The starting design was a helical minibinder of 67 residues, modelled against a Stage 0 sporulation protein A homolog from Bacillota. All structures and binding effects described here were predicted by computation, and none was measured in the laboratory.

Target sequence: MNIALCAAFLEEDIWESRLLAATFPQKFEITECNSPRGLLSMLELKPFSLLVIVLNGVAGLEAVRQLRQKAPDVPILWISDEDYSLFGYQYHVNRFLRRPVSDMELREAITSCLPMGKEGVENEKNCIM

Starting binder sequence: SKEMAEKIKSLYSLYQRRKKERPSRFDERLQRRILSLLALLEKARKKGNSEFFAYVAQKLKNIIERA

Predicted structure:
Amino acid sequence: MNIALCAAFLEEDIWESRLLAATFPQKFEITECNSPRGLLSMLELKPFSLLVIVLNGVAGLEAVRQLRQKAPDVPILWISDEDYSLFGYQYHVNRFLRRPVSDMELREAITSCLPMGKEGVENEKNCIM
Amino acid sequence: SKEMAEKIKSLYSLYQRRKKERPSRFDERLQRRILSLLALLEKARKKGNSEFFAYVAQKLKNIIERA
């Protein structure tokens, strides 16, 4: 299963590490896309279970708009420096978070965006505590 | 644990050896990625998270060997 990560060049290693920790024990392949154009192209090459967009300002907003237009059903987790939550609703992103994002918030957001496996099983799997 | 610390040193040595053998295959972006994953392994070692450690260690080994 594949997660696409689109983050600024200097941040992509840190976000890859954070995603590995947040998704474990699920074992995703993380594809690092160095630009929204790169991610749009990669959508034609392979399926993704989640798109994680970590881009500030209007560049992030435009990326999300284009990605939702091209991939109407793929879950999007959008992280930005501005409060774009209303645009997140408008473009049907599954979760929007404003920086800074804690490791717990990241894990909770990813969990809300991803299928937990089989529909009937996930209701029992996480009911304890 | 001592086993995790030795694994980290082993992976660092593998990275350095492969970079010496094929320096053009290890551009700045790949080297930063490798160093970040080594740092993640050190963090997992300090927390005693052995399953996560093994998972990241295998990923890192594959990245180094396929460069």

On binder helix 2, R29, R32 and R33 formed salt bridges with an acidic patch of target E12, D13, E16 and E32, while S36 rested on target D13 and L40 on target S17 and L20. On helix 3, E51, F52, Y55 and K59 covered a largely nonpolar surface around target L20, A21 and F24. Each mutant was compared with the parent sequence, the best design at that point.

## Mutant 1: K59Y

With K59Y, the binder was predicted to bind more avidly. The lysine had touched only target L20, whereas the tyrosine also packed against and hydrogen-bonded to target E16. A ring tipped with a hydroxyl probably suited this border between nonpolar and acidic surfaces. Binder R66 gained a salt bridge to target E29, and binder L40 lost contact with target L20. K59Y was carried forward.

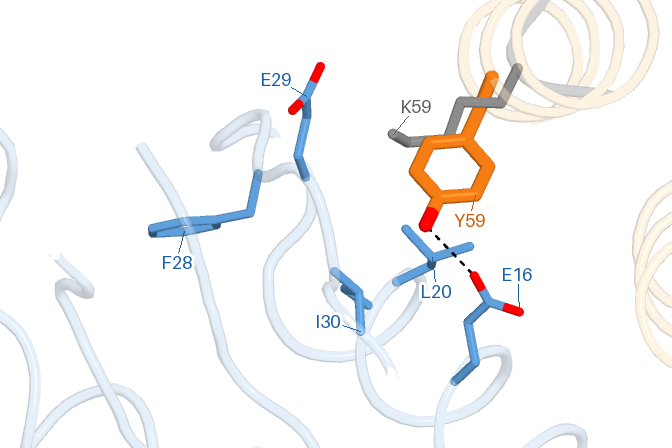
K59Y beside target E16, L20, F28, E29 and I30, with the old side chain gray, the new one orange and target residues blue. Throughout, dashed lines are the polar contacts of just the one model drawn; the discussion ignores those that don't recur across predictions.

## Mutant 2: S36T/F52V/Y59S

In our computational screen, S36T/F52V/Y59S was predicted to weaken binding greatly. No reliable bound arrangement emerged. Removing two rings that had covered target E16, L20, A21 and F24 was a plausible cause, although the threonine may have contributed.

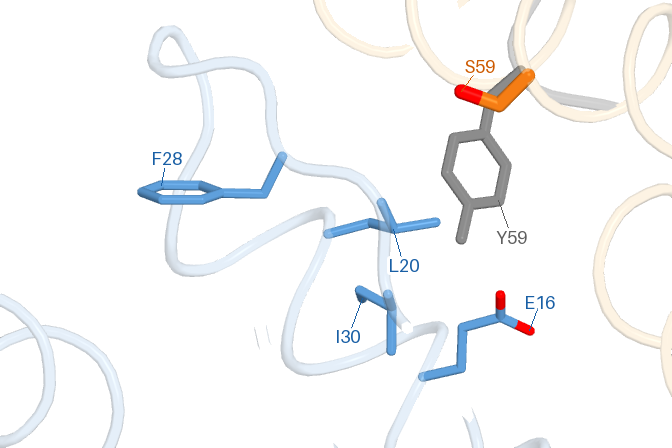
Y59S laid onto the parent's pose, with target E16, L20, F28 and I30.

## Mutant 3: Q16L/R29K

The predicted effect of Q16L/R29K was weaker binding. The lysine kept the arginine's contacts with target F9, E12 and N34 but lost its hydrogen bond to the target E32 backbone. Binder position 16, on helix 1, made no persistent target contact in either form, but its influence could not be excluded.

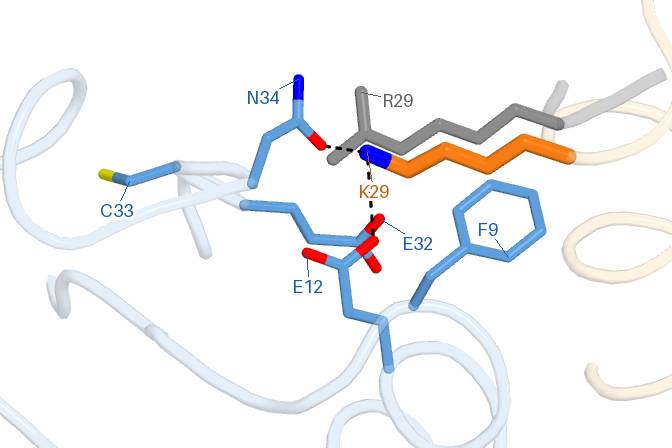
R29K with target F9, E12, E32, C33 and N34.

## Mutant 4: R33G

With R33G, the binder was expected to bind far less avidly, and it could not be placed with confidence. The arginine had bridged target E16 and E32 and hydrogen-bonded to the target I30 backbone. Glycine cannot replace those side-chain interactions and may also have loosened helix 2.

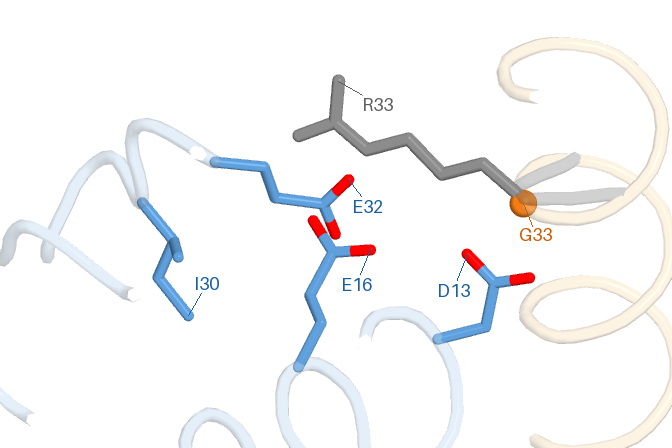
R33G laid onto the parent's pose, with target D13, E16, I30 and E32.

## Mutant 5: Y59R

Our screen predicted that Y59R would weaken binding sharply, and it yielded no dependable complex. A positive charge apparently could not substitute for a ring lying on target E16 and L20, even beside an acidic residue.

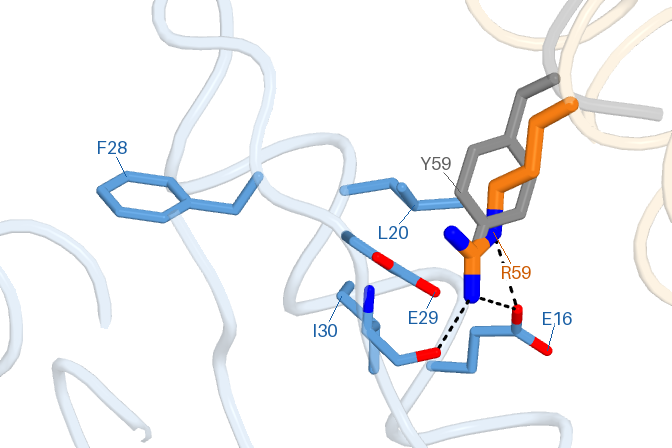
Y59R with target E16, L20, F28, E29 and I30.

## Mutant 6: R29K/F52M

The modelled effect of R29K/F52M was much weaker binding, with no well-defined bound position. Flexible methionine may have covered target L20, A21 and F24 less well than phenylalanine, but its effect was not separated from that of the lysine.

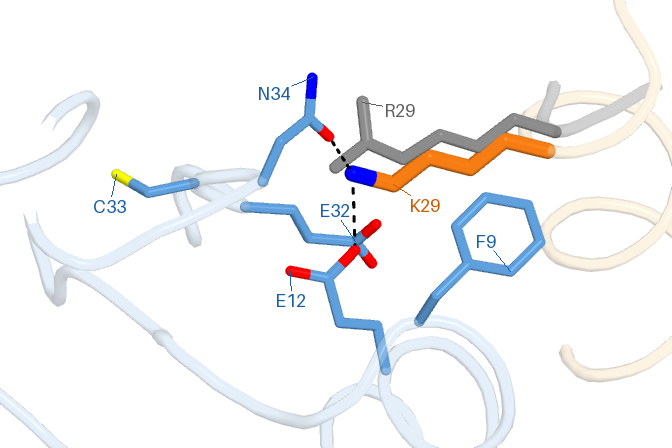
R29K with target F9, E12, E32, C33 and N34.

## Mutant 7: E6K

With E6K, the modelled binder bound more avidly. Neither residue at this helix 1 position engaged the target steadily. Elsewhere, binder R32 gained packing and a backbone hydrogen bond with target L10, and S36 a hydrogen bond to target D13, while R29 lost its bond to the target E32 backbone. The benefit was presumably indirect, perhaps from added positive charge attracting an acidic target. E6K joined K59Y in the parent sequence.

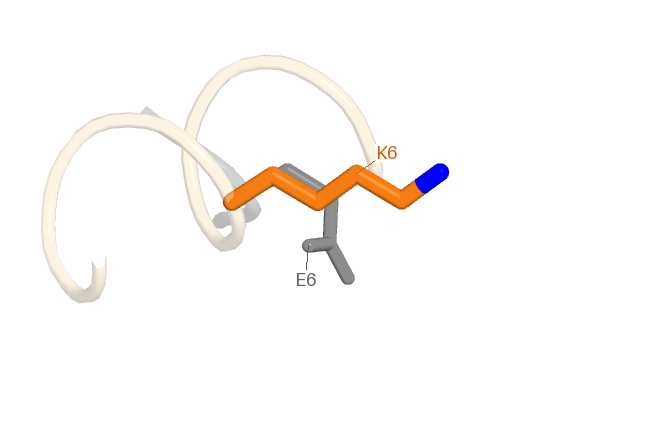
E6K, with no target residue close enough to be drawn.

## Mutant 8: A57S

In the screen, A57S was predicted to leave binding essentially unchanged. Neither side chain made lasting target contact, and the loss of packing between binder R32 and target F9 had no evident cost. The mutation was not retained.

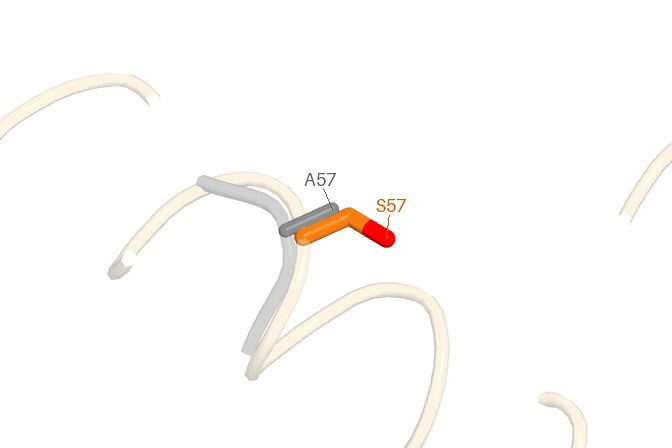
A57S, with no target residue near enough to show.

## Mutant 9: R33H/Y59V

The expected effect of R33H/Y59V was far weaker binding, and no trustworthy complex was obtained. Both original residues had engaged target E16. Histidine is shorter than arginine and mostly neutral, and valine lacks tyrosine's ring and hydroxyl, so either could have been responsible.

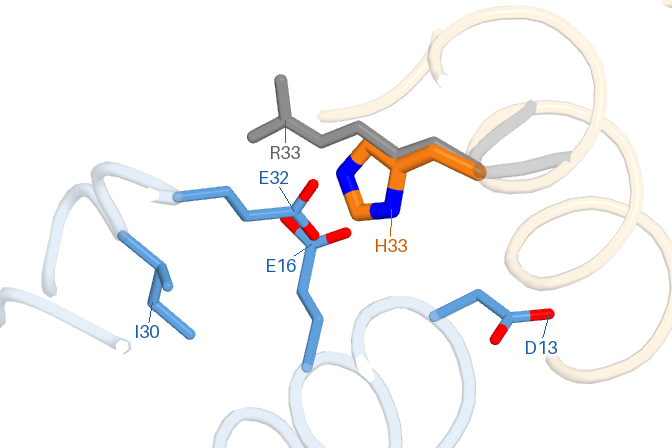
R33H laid onto the parent's pose, with target D13, E16, I30 and E32.

## Mutant 10: R32F

With R32F, the binder was predicted to bind less avidly. Phenylalanine still lay against target F9 but gave up the salt bridge to target D13 and the contacts with target L10. Binder S36 also lost hold of D13, although R33 gained contacts with it. Nonpolar packing alone seemed insufficient at position 32.

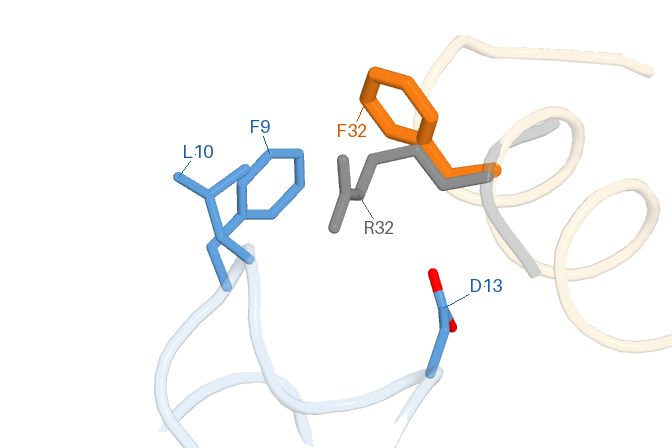
R32F with target F9, L10 and D13.

## Mutant 11: R29L/E51F/Y59S

Our screen predicted that R29L/E51F/Y59S would weaken binding severely, leaving the binder's placement uncertain. The mutations removed the charge paired with target E12, altered the residue on target F24 and removed the ring over target E16 and L20. Their individual costs could not be resolved.

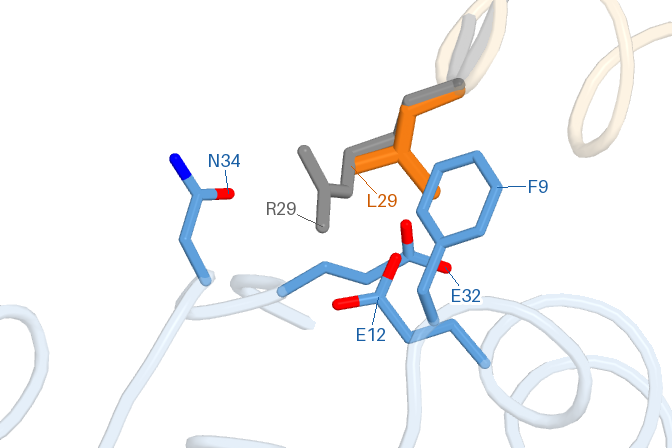
R29L laid onto the parent's pose, with target F9, E12, E32 and N34.

## Mutant 12: R29Y/L37Q

The predicted effect of R29Y/L37Q was weaker binding. The tyrosine lay against target F9, E12 and E32 and hydrogen-bonded to E32, but the salt bridge to E12 was gone. The glutamine hydrogen-bonded to target S17, which leucine had only grazed, and binder R33 lost its bond to the target I30 backbone. The new hydrogen bonds apparently did not offset the losses.

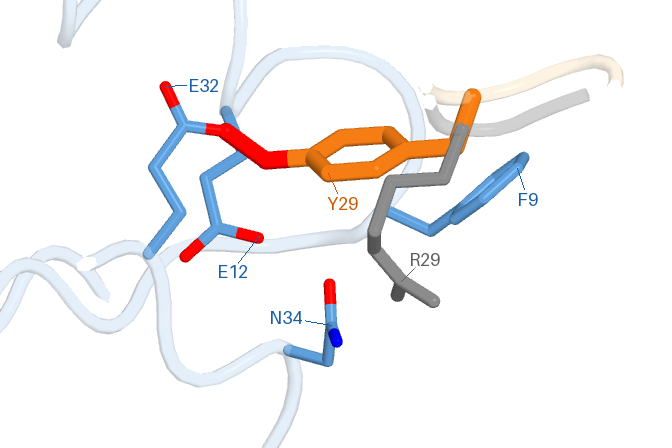
R29Y with target F9, E12, E32 and N34.

## Mutant 13: Y55R

With Y55R, the binder was expected to bind less avidly. Arginine preserved the packing on target F24 and K27 and the hydrogen bond to the target F28 backbone, but no longer touched target L20. This suggested that nonpolar coverage mattered here, although binder R32 also shifted from target L10 toward F9 and E12.

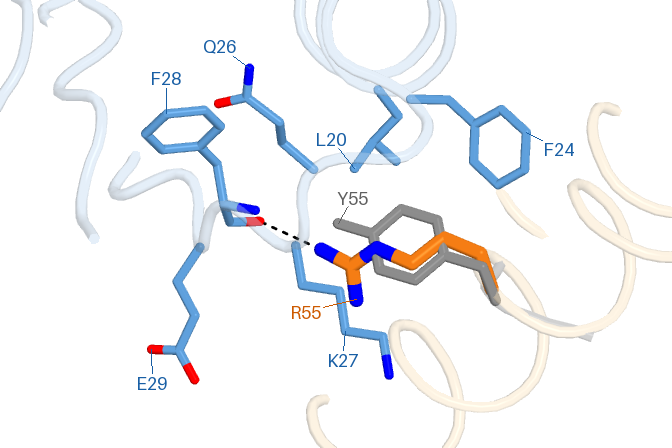
Y55R with target L20, F24, Q26, K27, F28 and E29.

## Mutant 14: S36E

In the screen, S36E was predicted to weaken binding. Glutamate touched target D13 and I14 but lost serine's hydrogen bond to D13, and the neighboring negative charges probably repelled each other. Binder R29 also lost its packing against target F9 and N34.

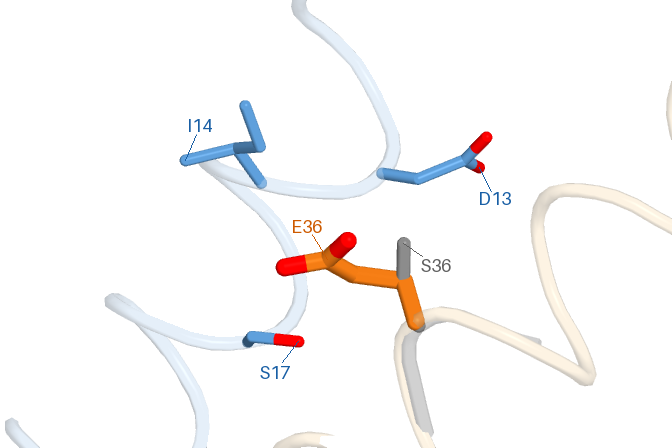
S36E with target D13, I14 and S17.

## Mutant 15: L37F

The computed effect of L37F was much weaker binding. Phenylalanine pressed against target E16, S17 and L20, which leucine had scarcely reached. Although new backbone hydrogen bonds appeared, binder R33, S36 and Y55 lost their existing bonds to target I30, D13 and F28, respectively. The larger side chain may have wedged the surfaces out of register.

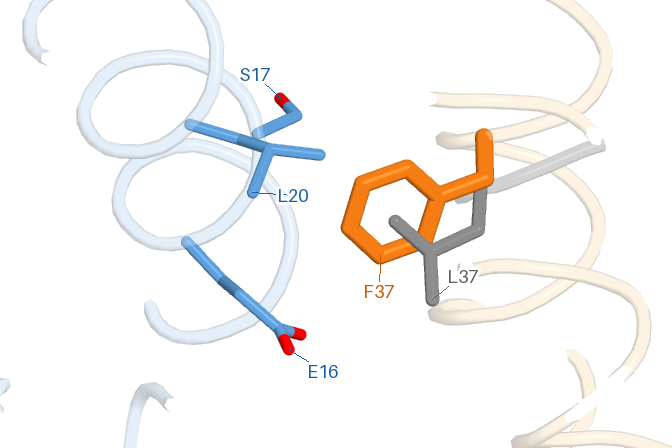
L37F with target E16, S17 and L20.

## Mutant 16: Y12F/E51D

With Y12F/E51D, the modelled binder bound more avidly. Binder position 12 had no steady target contact before or after, and aspartate rested on target F24 as glutamate had, so the contacts did not explain the gain. Both mutations entered the parent sequence.

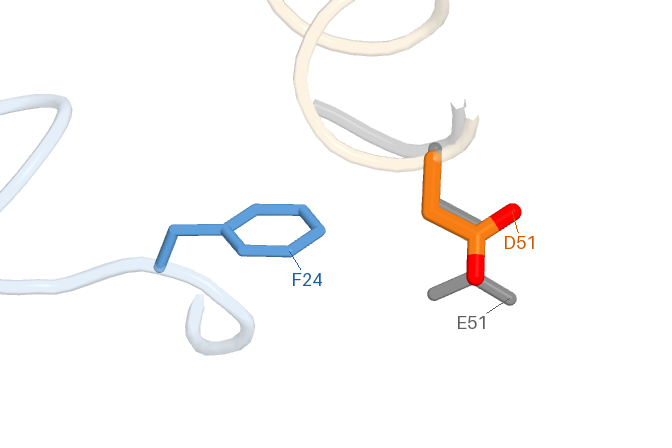
E51D with target F24.

## Mutant 17: K46E/S50E/Y55F

Our screen predicted that K46E/S50E/Y55F would strengthen binding. Phenylalanine kept the packing on target L20, F24 and K27 without the hydrogen bond to the target F28 backbone, suggesting that the hydroxyl was dispensable. Binder positions 46 and 50 made no persistent target contact in either form, and Y59 gained packing against target E29. No single mutation could be credited, and all three were kept.

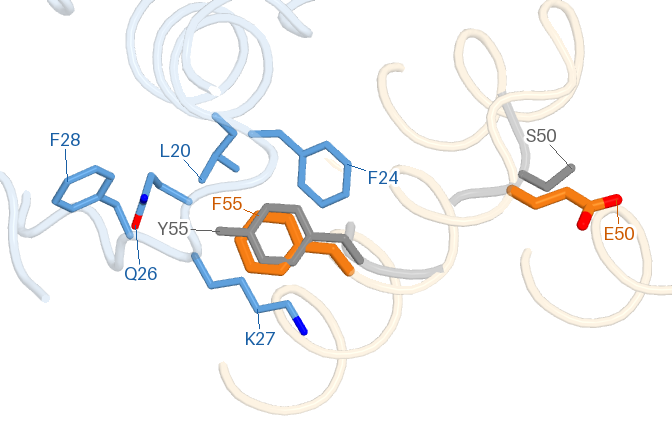
Y55F and S50E with target L20, F24, Q26, K27 and F28.

## Final design and target preferences

The best design carried E6K/Y12F/K46E/S50E/E51D/Y55F/K59Y. It was predicted to bind far better than the starting design, through a confidently modelled interface.

Final binder sequence: SKEMAKKIKSLFSLYQRRKKERPSRFDERLQRRILSLLALLEKAREKGNEDFFAFVAQYLKNIIERA

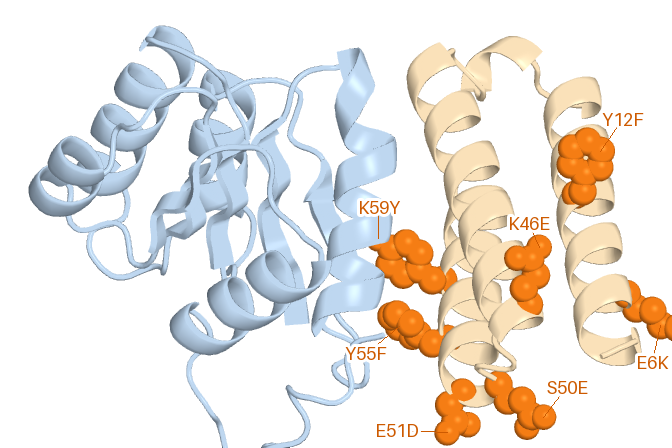
The final complex, with the target pale blue, the binder pale orange and side chains that differ from the start as orange spheres.

On binder helix 2, the predictions favored arginines at 29, 32 and 33, which paired with target E12, D13 and E16/E32, respectively. Single mutations supported this at 32 and 33, whereas 29 was changed only in combinations. Beside them, the favored designs kept a small hydrogen-bonding serine at 36 and leucine at 37, with the untested L40 on target S17 and L20.

On helix 3, the predictions favored aromatic rings around target L20 and F24: phenylalanine at 52 (varied only in combinations), phenylalanine or tyrosine at 55, and tyrosine at 59, where it also hydrogen-bonded to target E16. They argued against removing the helix 2 arginines, placing an acid at 36, enlarging 37 to phenylalanine, or exchanging the helix 3 rings for small or positively charged side chains.